Q: The target is Escherichia coli UPF0412 protein YaaI: NDHKILGVIAMPRNETNDLALKLPVCRIVKRIQLSADHGDLQLSGASVYFKAARSASQSLNIPSEIKEGQTTDWININSDNDNKRCVSKITFSGHTVNSSDMATLKIIGDD
The starting minibinder is: SLAKKIVKLLAAISDKQLEDFFVKKLPRVLARRGHKNVFFPPPNEDDSKEEKNKIYREYYKFLSKYSKDDLKEIEKAVKQ

Backbone model:
Amino acid sequence: NDHKILGVIAMPRNETNDLALKLPVCRIVKRIQLSADHGDLQLSGASVYFKAARSASQSLNIPSEIKEGQTTDWININSDNDNKRCVSKITFSGHTVNSSDMATLKIIGDD
Amino acid sequence: SLAKKIVKLLAAISDKQLEDFFVKKLPRVLARRGHKNVFFPPPNEDDSKEEKNKIYREYYKFLSKYSKDDLKEIEKAVKQ
């Protein structure tokens, strides 16, 4: 009950950079999990962006592959112990492997 | 408009139904019609009315990109 779906991205077959999950209301989350469905995912990068005039992106330490039906270990997204930063966007680069056009990346957050 | 009708339907279903729609149904409809890269942050129960309205306005903007025929297929998927 303390985990929330932040969003779902349909992953294309061709390598695509910076597929964006935009959050119209920013969310304070400490960590995320990634889940693959309807196909395997090859991920080449991920970044989180924070709501502020001068927010920098933070590169996420993600696995290069997520097999269909797997959920990753928790991935920390806030490095500052004293500051809770509000996530406004998360981007992913990658593609699907050996899947239909329906392969999806689900992003699960924990506050 | 049909986009507004769909947003009202999305606002009326449970969070579980909304997740099922965005994870399973919508990607299938969009893939069959040659569209990809779907963005779907659901509202939280704790969100204020203003915050929920902002999220639904983003759903409306998203849906407004699609043709009437596409929106008819999306509407069918919401009602299932």
């Amino acid at each position: 009950n303390d985990h929330k779906i932040l969003g779902v991205i349909a992953m294309p077959r061709n390598e695509t950079n910076d597929l964006a999950l935009k959050l119209p209301v920013c969310r304070i989350v400490k960590r995320i999990q990634l889940s693959a469905d309807h196909g395997d995912l090859q991920l080449s990068g991920a970044s989180v962006y924070f709501k502020a005039a001068r927010s920098a992106s933070q590169s996420l330490n993600i696995p290069s592959e997520i097999k269909e039906g797997q959920t990753t270990d928790w991935i920390n997204i806030n490095s500052d112990n004293d500051n809770k930063r509000c996530v406004s966007k998360i981007t992913f680069s990658g593609h699907t492997v050996n899947s239909s056009d329906m392969a999806t990346l689900k992003i699960i957050g924990d506050d | 408009s049909l986009a507004k009708k769909i947003v009202k339907l999305l606002a009326a279903i449970s969070d579980k139904q909304l997740e099922d729609f965005f994870v399973k149904k919508l990607p299938r409809v969009l893939a069959r019609r040659g569209h990809k890269n779907v963005f779907f942050p659901p509202p939280n129960e704790d969100d204020s009315k203003e915050e929920k309205n902002k999220i639904y306005r983003e759903y409306y903007k998203f849906l407004s990109k699609y043709s009437k025929d596409d929106l008819k297929e999306i509407e069918k998927a919401v009602k299932q």

A: All structures and binding effects here are computed rather than measured, and may be mistaken.

Q: In the binder, Ala31 has no steady contact, Pro41 rests on target Pro24, and Ile55 on target Pro24 and Val25. Does p.Ala31Lys+p.Pro41Met+p.Ile55Phe improve binding?

A: No, predicted binding is worse. The complex has no reliable arrangement, and no single swap can be blamed.

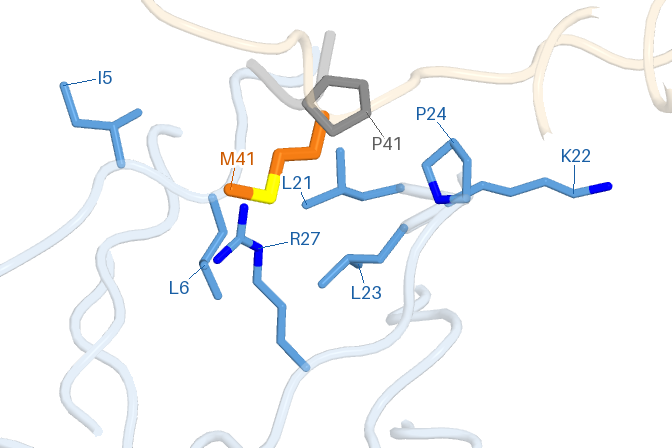
The p.Pro41Met site, old side chain gray and new orange, with target Leu21 and Pro24 in blue. The close-ups each come from a single predicted structure, whose polar contacts are dashed; the discussion ignores those that don't recur across predictions.

Q: Binder Pro42 grazes target Ile5, Leu6 and Arg27, binder Pro43 grazes that arginine, and binder Glu58 meets target Pro24. Is p.Pro42Val+p.Pro43Ile+p.Glu58Met a gain-of-binding variant?

A: No, it is predicted to be neutral. Val42 meets target Ile5 and Gly7 and forms a backbone hydrogen bond with Leu6, Ile43 has no steady partner, and Met58 keeps target Pro24. Gains and costs may cancel.

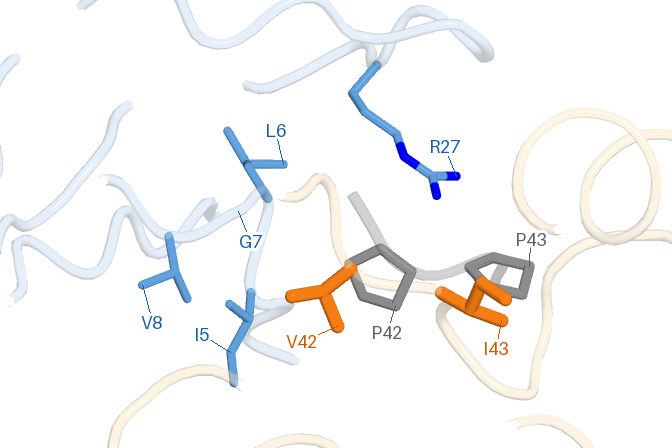
The p.Pro42Val+p.Pro43Ile sites with target Ile5 through Val8 and Arg27.

Q: Does p.Ala31Ser, replacing the binder's unengaged alanine, outperform the parent sequence?

A: No, they are predicted to be on par. Serine only brushes target Asp101 and Met102, probably too lightly to matter.

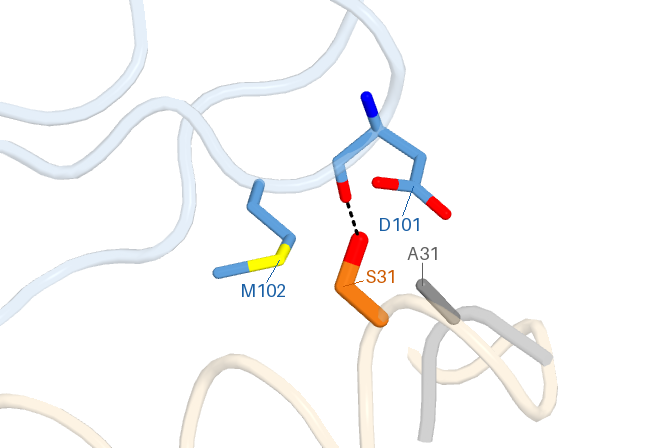
The p.Ala31Ser site with target Asp101 and Met102.

Q: Lys54, in the binder's third helix, lies against target Pro24 and hydrogen-bonds to its backbone. Is binding better with p.Lys54Ala?

A: No, modelled binding is about the same. Alanine hardly reaches target Pro24 and Val25, suggesting the lysine's bond is dispensable.

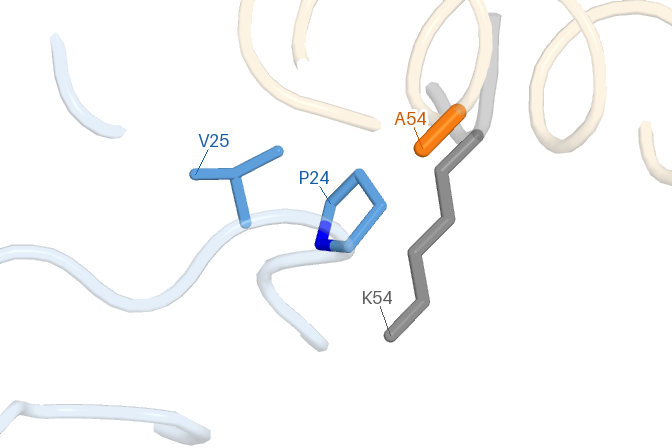
The p.Lys54Ala site with target Pro24 and Val25.

Q: The binder's loop residue Pro42 skims target Ile5, Leu6 and Arg27. Does p.Pro42Phe gain binding?

A: Yes, the predicted gain is large, and this becomes the parent sequence. Phe42 covers target Ile5, Gly7 and Val8, while its backbone hydrogen-bonds to target Leu6 and Arg27. Replacing proline frees a backbone amide for pairing, and the ring plausibly fills the space over the glycine.

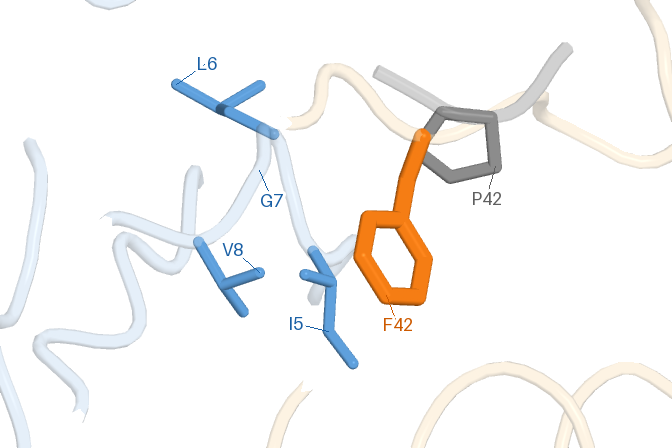
The p.Pro42Phe site with target Ile5 through Val8.

Q: Glu51, in the binder's third helix, leans on target Val25. Does p.Glu51Trp outperform the parent sequence?

A: No, it is predicted to do far worse. Tryptophan reaches target Val25 and Arg27, but the binder shifts, and its second helix loses contacts with target Ile5 and Asp37. The bulky ring probably cannot fit the original arrangement.

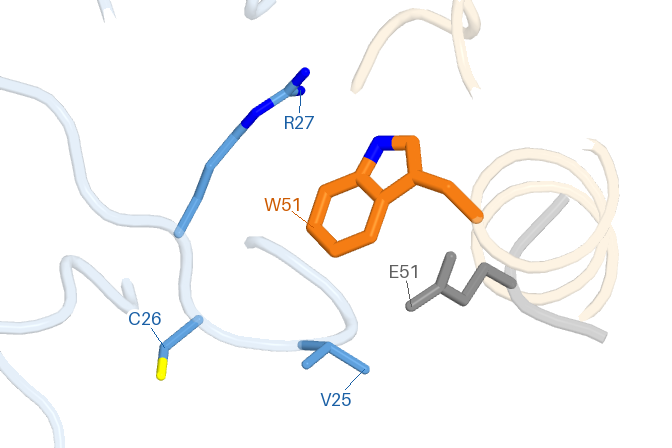
The p.Glu51Trp site with target Val25, Cys26 and Arg27.

Q: Phe39, on the binder's strand, contacts target Ala20 and Leu21. Is binding better with p.Phe39Ala?

A: Yes, predicted binding improves, and the swap is kept. Alanine retains target Leu21, and elsewhere binder Glu19 gains target Lys106. A smaller side chain may let the binder settle more comfortably.

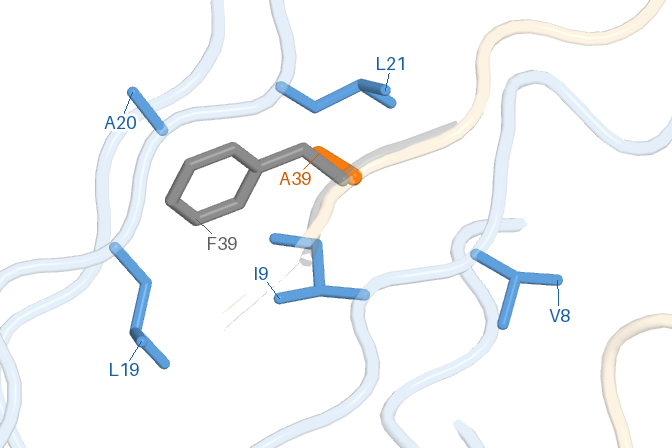
The p.Phe39Ala site with target Ile9, Ala20 and Leu21.

Q: Binder Lys54 now rests on target Pro24 and Val25. Does p.Lys54Ala gain binding in this background?

A: No, the prediction is again neutral. Both contacts fade, so they seem to contribute little.

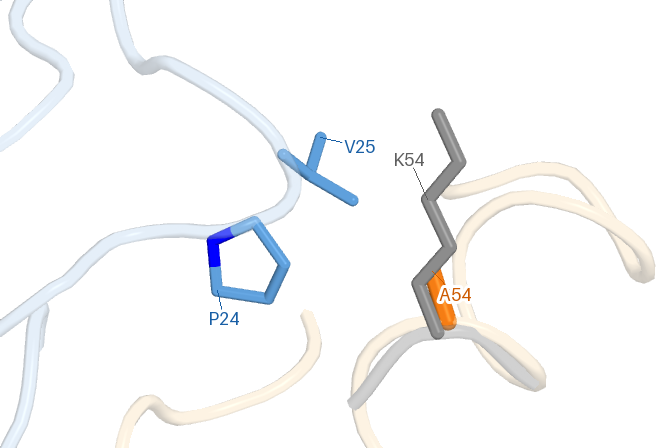
The p.Lys54Ala site beside target Pro24 and Val25.

Q: Binder Pro43 just brushes target Arg27. Does p.Pro43Glu beat the parent sequence?

A: No, it is expected to underperform. Glutamate also only brushes the arginine, forming no salt bridge. That contact doesn't explain the loss; perhaps proline's rigidity supports the loop.

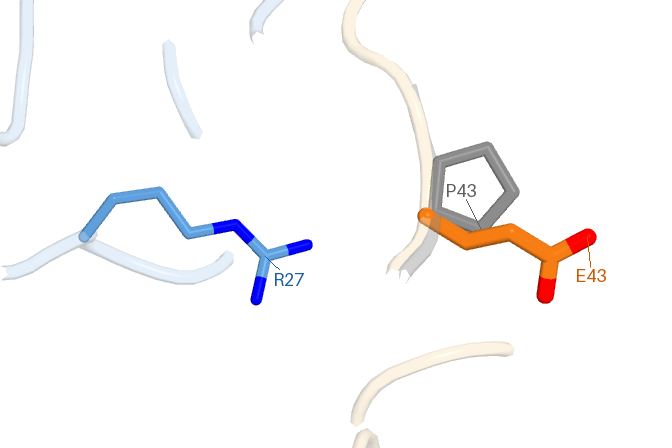
The p.Pro43Glu site with target Arg27.

Q: Glu19, in the binder's second helix, touches target Ile5 and forms a salt bridge with target Lys106. Does p.Glu19Tyr bind better?

A: No, computed binding is worse. Tyrosine touches both and hydrogen-bonds to the lysine, likely a poor substitute for paired charges.

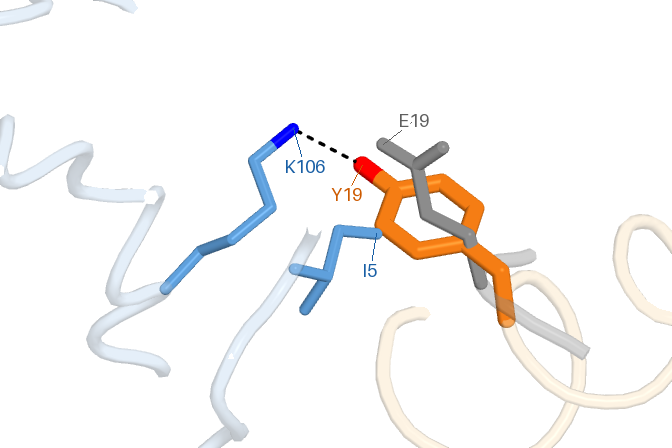
The p.Glu19Tyr site with target Ile5 and Lys106.

Q: Besides that bridge, binder Leu30 meets target Met102, and binder Val38 pairs backbones with target Ala10. Is p.Glu19Val+p.Leu30Tyr+p.Val38Met a gain-of-binding variant?

A: No, it is predicted to lose binding. Tyr30 keeps its contact and Met38 adds packing against target Ala10 and Met102, but Val19 retains only target Ile5. The missing bridge is a plausible cause, though not isolated here.

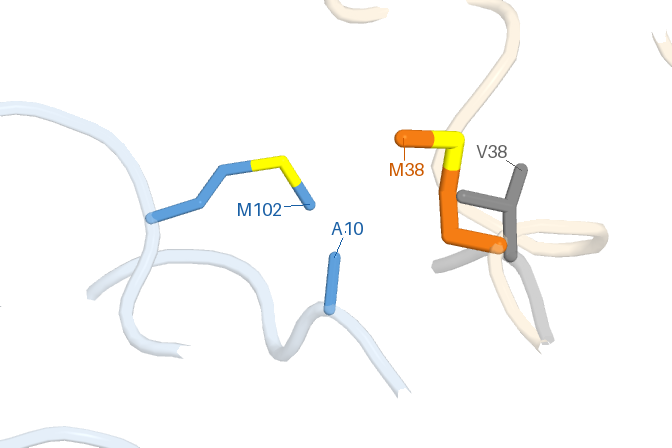
The p.Val38Met site with target Ala10 and Met102.

Q: Binder Phe42 spans target Ile5, Gly7 and Val8. Does p.Phe42Leu outperform the parent sequence?

A: No, it falls short in the prediction. Leucine keeps the backbone hydrogen bonds but packs against only target Ile5, suggesting the ring's wider coverage matters in this background.

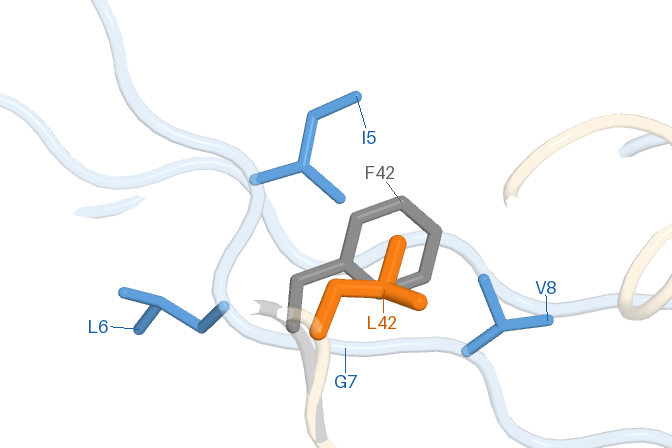
The p.Phe42Leu site with target Ile5 through Val8.

Q: The binder's loop residue Asn44 lies against target Arg27. Is binding better with p.Asn44Leu?

A: No, it is modelled as about the same. Leucine also reaches target Lys4, but these flexible, charged neighbours probably offer little hydrophobic burial.

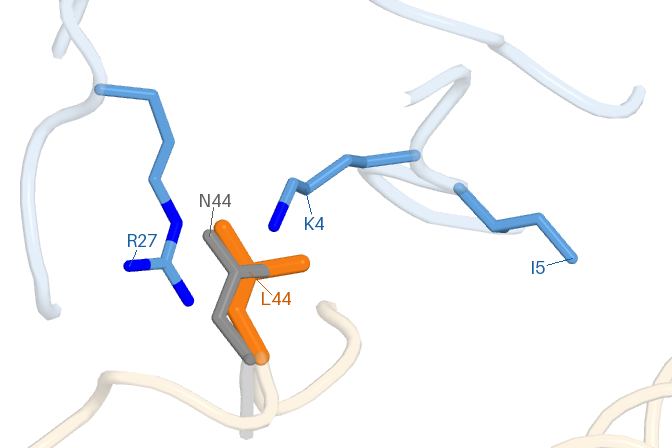
The p.Asn44Leu site with target Lys4, Ile5 and Arg27.

Q: Pro27, in the binder's second helix, contacts target His38 and Thr104. Does p.Pro27His gain binding?

A: No, the expected effect is neutral. Histidine keeps target His38 and loses Thr104, a contact that appears nonessential.

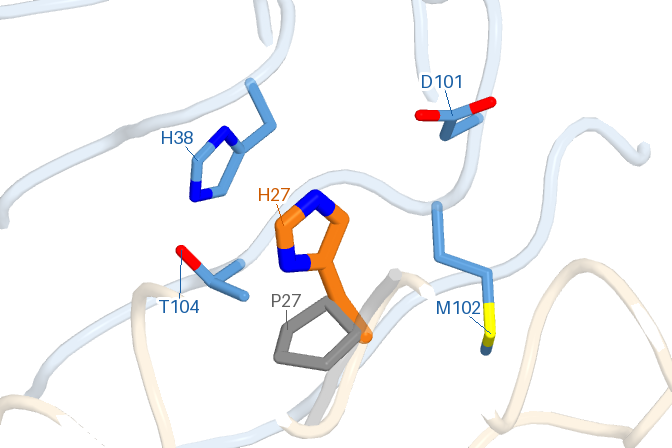
The p.Pro27His site with target His38, Met102 and Thr104.

Q: Binder Ala31 now touches target Asp101, while binder Val38 and Phe40 pair backbones with target Ala10 and Val8, respectively. Does p.Ala31Ser+p.Val38Phe+p.Phe40Leu outperform the parent sequence?

A: Yes, it is predicted to, and all three swaps carry forward. The pairing persists, Phe38 packs against target Val8 and Ala10, and Ser31 meets target Asp101 and Met102. Binder Phe42, however, loses target Gly7 and Val8. Added packing along the strand may help, but the credit belongs to the combination.

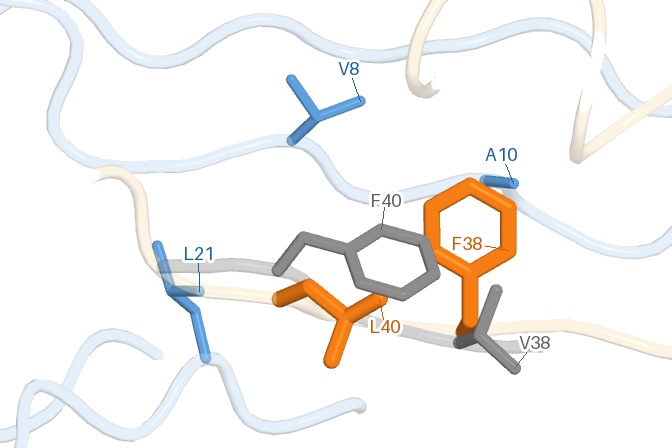
The p.Val38Phe+p.Phe40Leu sites with target Val8, Ala10 and Leu21.

Q: Binder Ala39 sits against target Ile9 and Leu21. Does p.Ala39Ser bind better?

A: No, predicted binding is about the same. Serine keeps target Ile9 and trades Leu21 for a hydrogen bond to the target's Ala20 backbone. Small size seems to matter more than polarity.

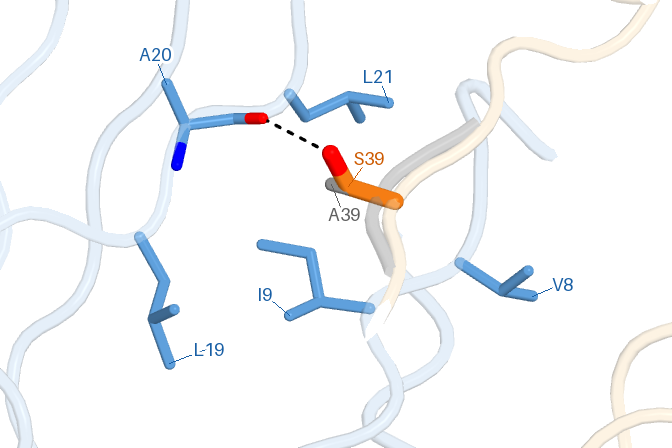
The p.Ala39Ser site with target Ile9, Ala20 and Leu21.

Q: Binder Arg28 grazes target Asp101, binder Asn37 meets target Leu19, and binder Phe42 rests on target Ile5. Is p.Arg28Lys+p.Asn37His+p.Phe42Leu a gain-of-binding variant?

A: No, it is computed to be neutral, so the parent sequence stays. Lys28 has no steady partner, His37 adds target Pro12, and Leu42 meets target Ile5 and Gly7 with its backbone bonds intact. Leucine may cost less now that the ring it replaces covers less, or the other swaps may compensate.

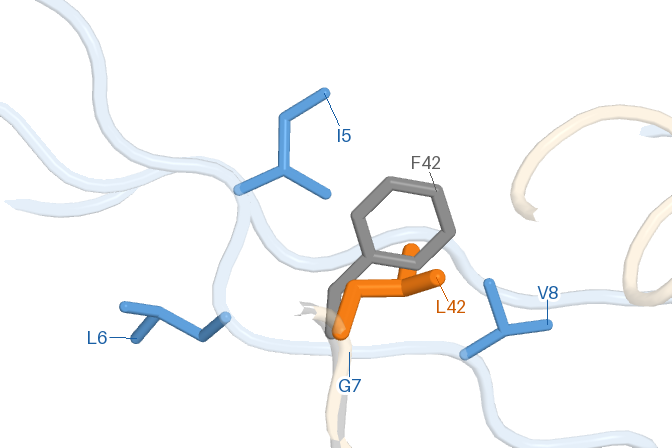
The p.Phe42Leu site beside target Ile5 through Val8.

Q: Which variant ranks highest overall?

A: The one carrying p.Ala31Ser+p.Val38Phe+p.Phe39Ala+p.Phe40Leu+p.Pro42Phe, with a confidently modelled interface and far better predicted binding than the start: SLAKKIVKLLAAISDKQLEDFFVKKLPRVLSRRGHKNFALPFPNEDDSKEEKNKIYREYYKFLSKYSKDDLKEIEKAVKQ

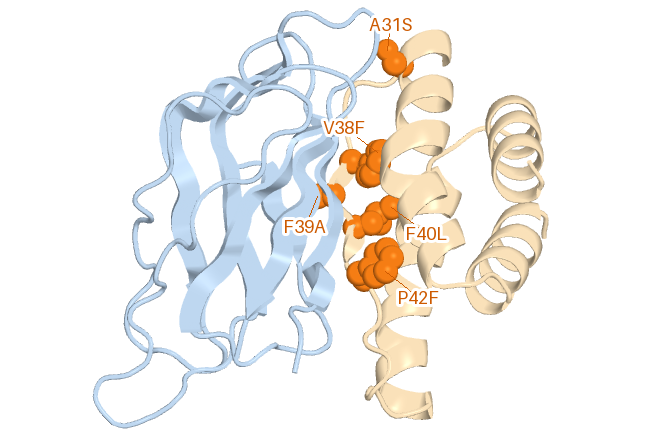
The whole complex, target pale blue and binder pale orange, with side chains that differ from the start as orange spheres.

Q: What does this target want from a binder?

A: The predictions favor backbone pairing with the target's strand, joining binder positions 38, 40 and 42 to target Ala10, Val8 and Leu6. On the binder, they favor a large hydrophobic residue at 42, particularly phenylalanine, a small residue at 39, and glutamate at 19 facing target Lys106. Binder Ser31, Phe38 and Leu40 are favored as a set, while positions 27, 44 and 54 tolerate the swaps tried.

They disfavor bulk at binder position 39, tryptophan at 51, glutamate in place of Pro43, loss of the charge at 19, and the combination of Lys31, Met41 and Phe55.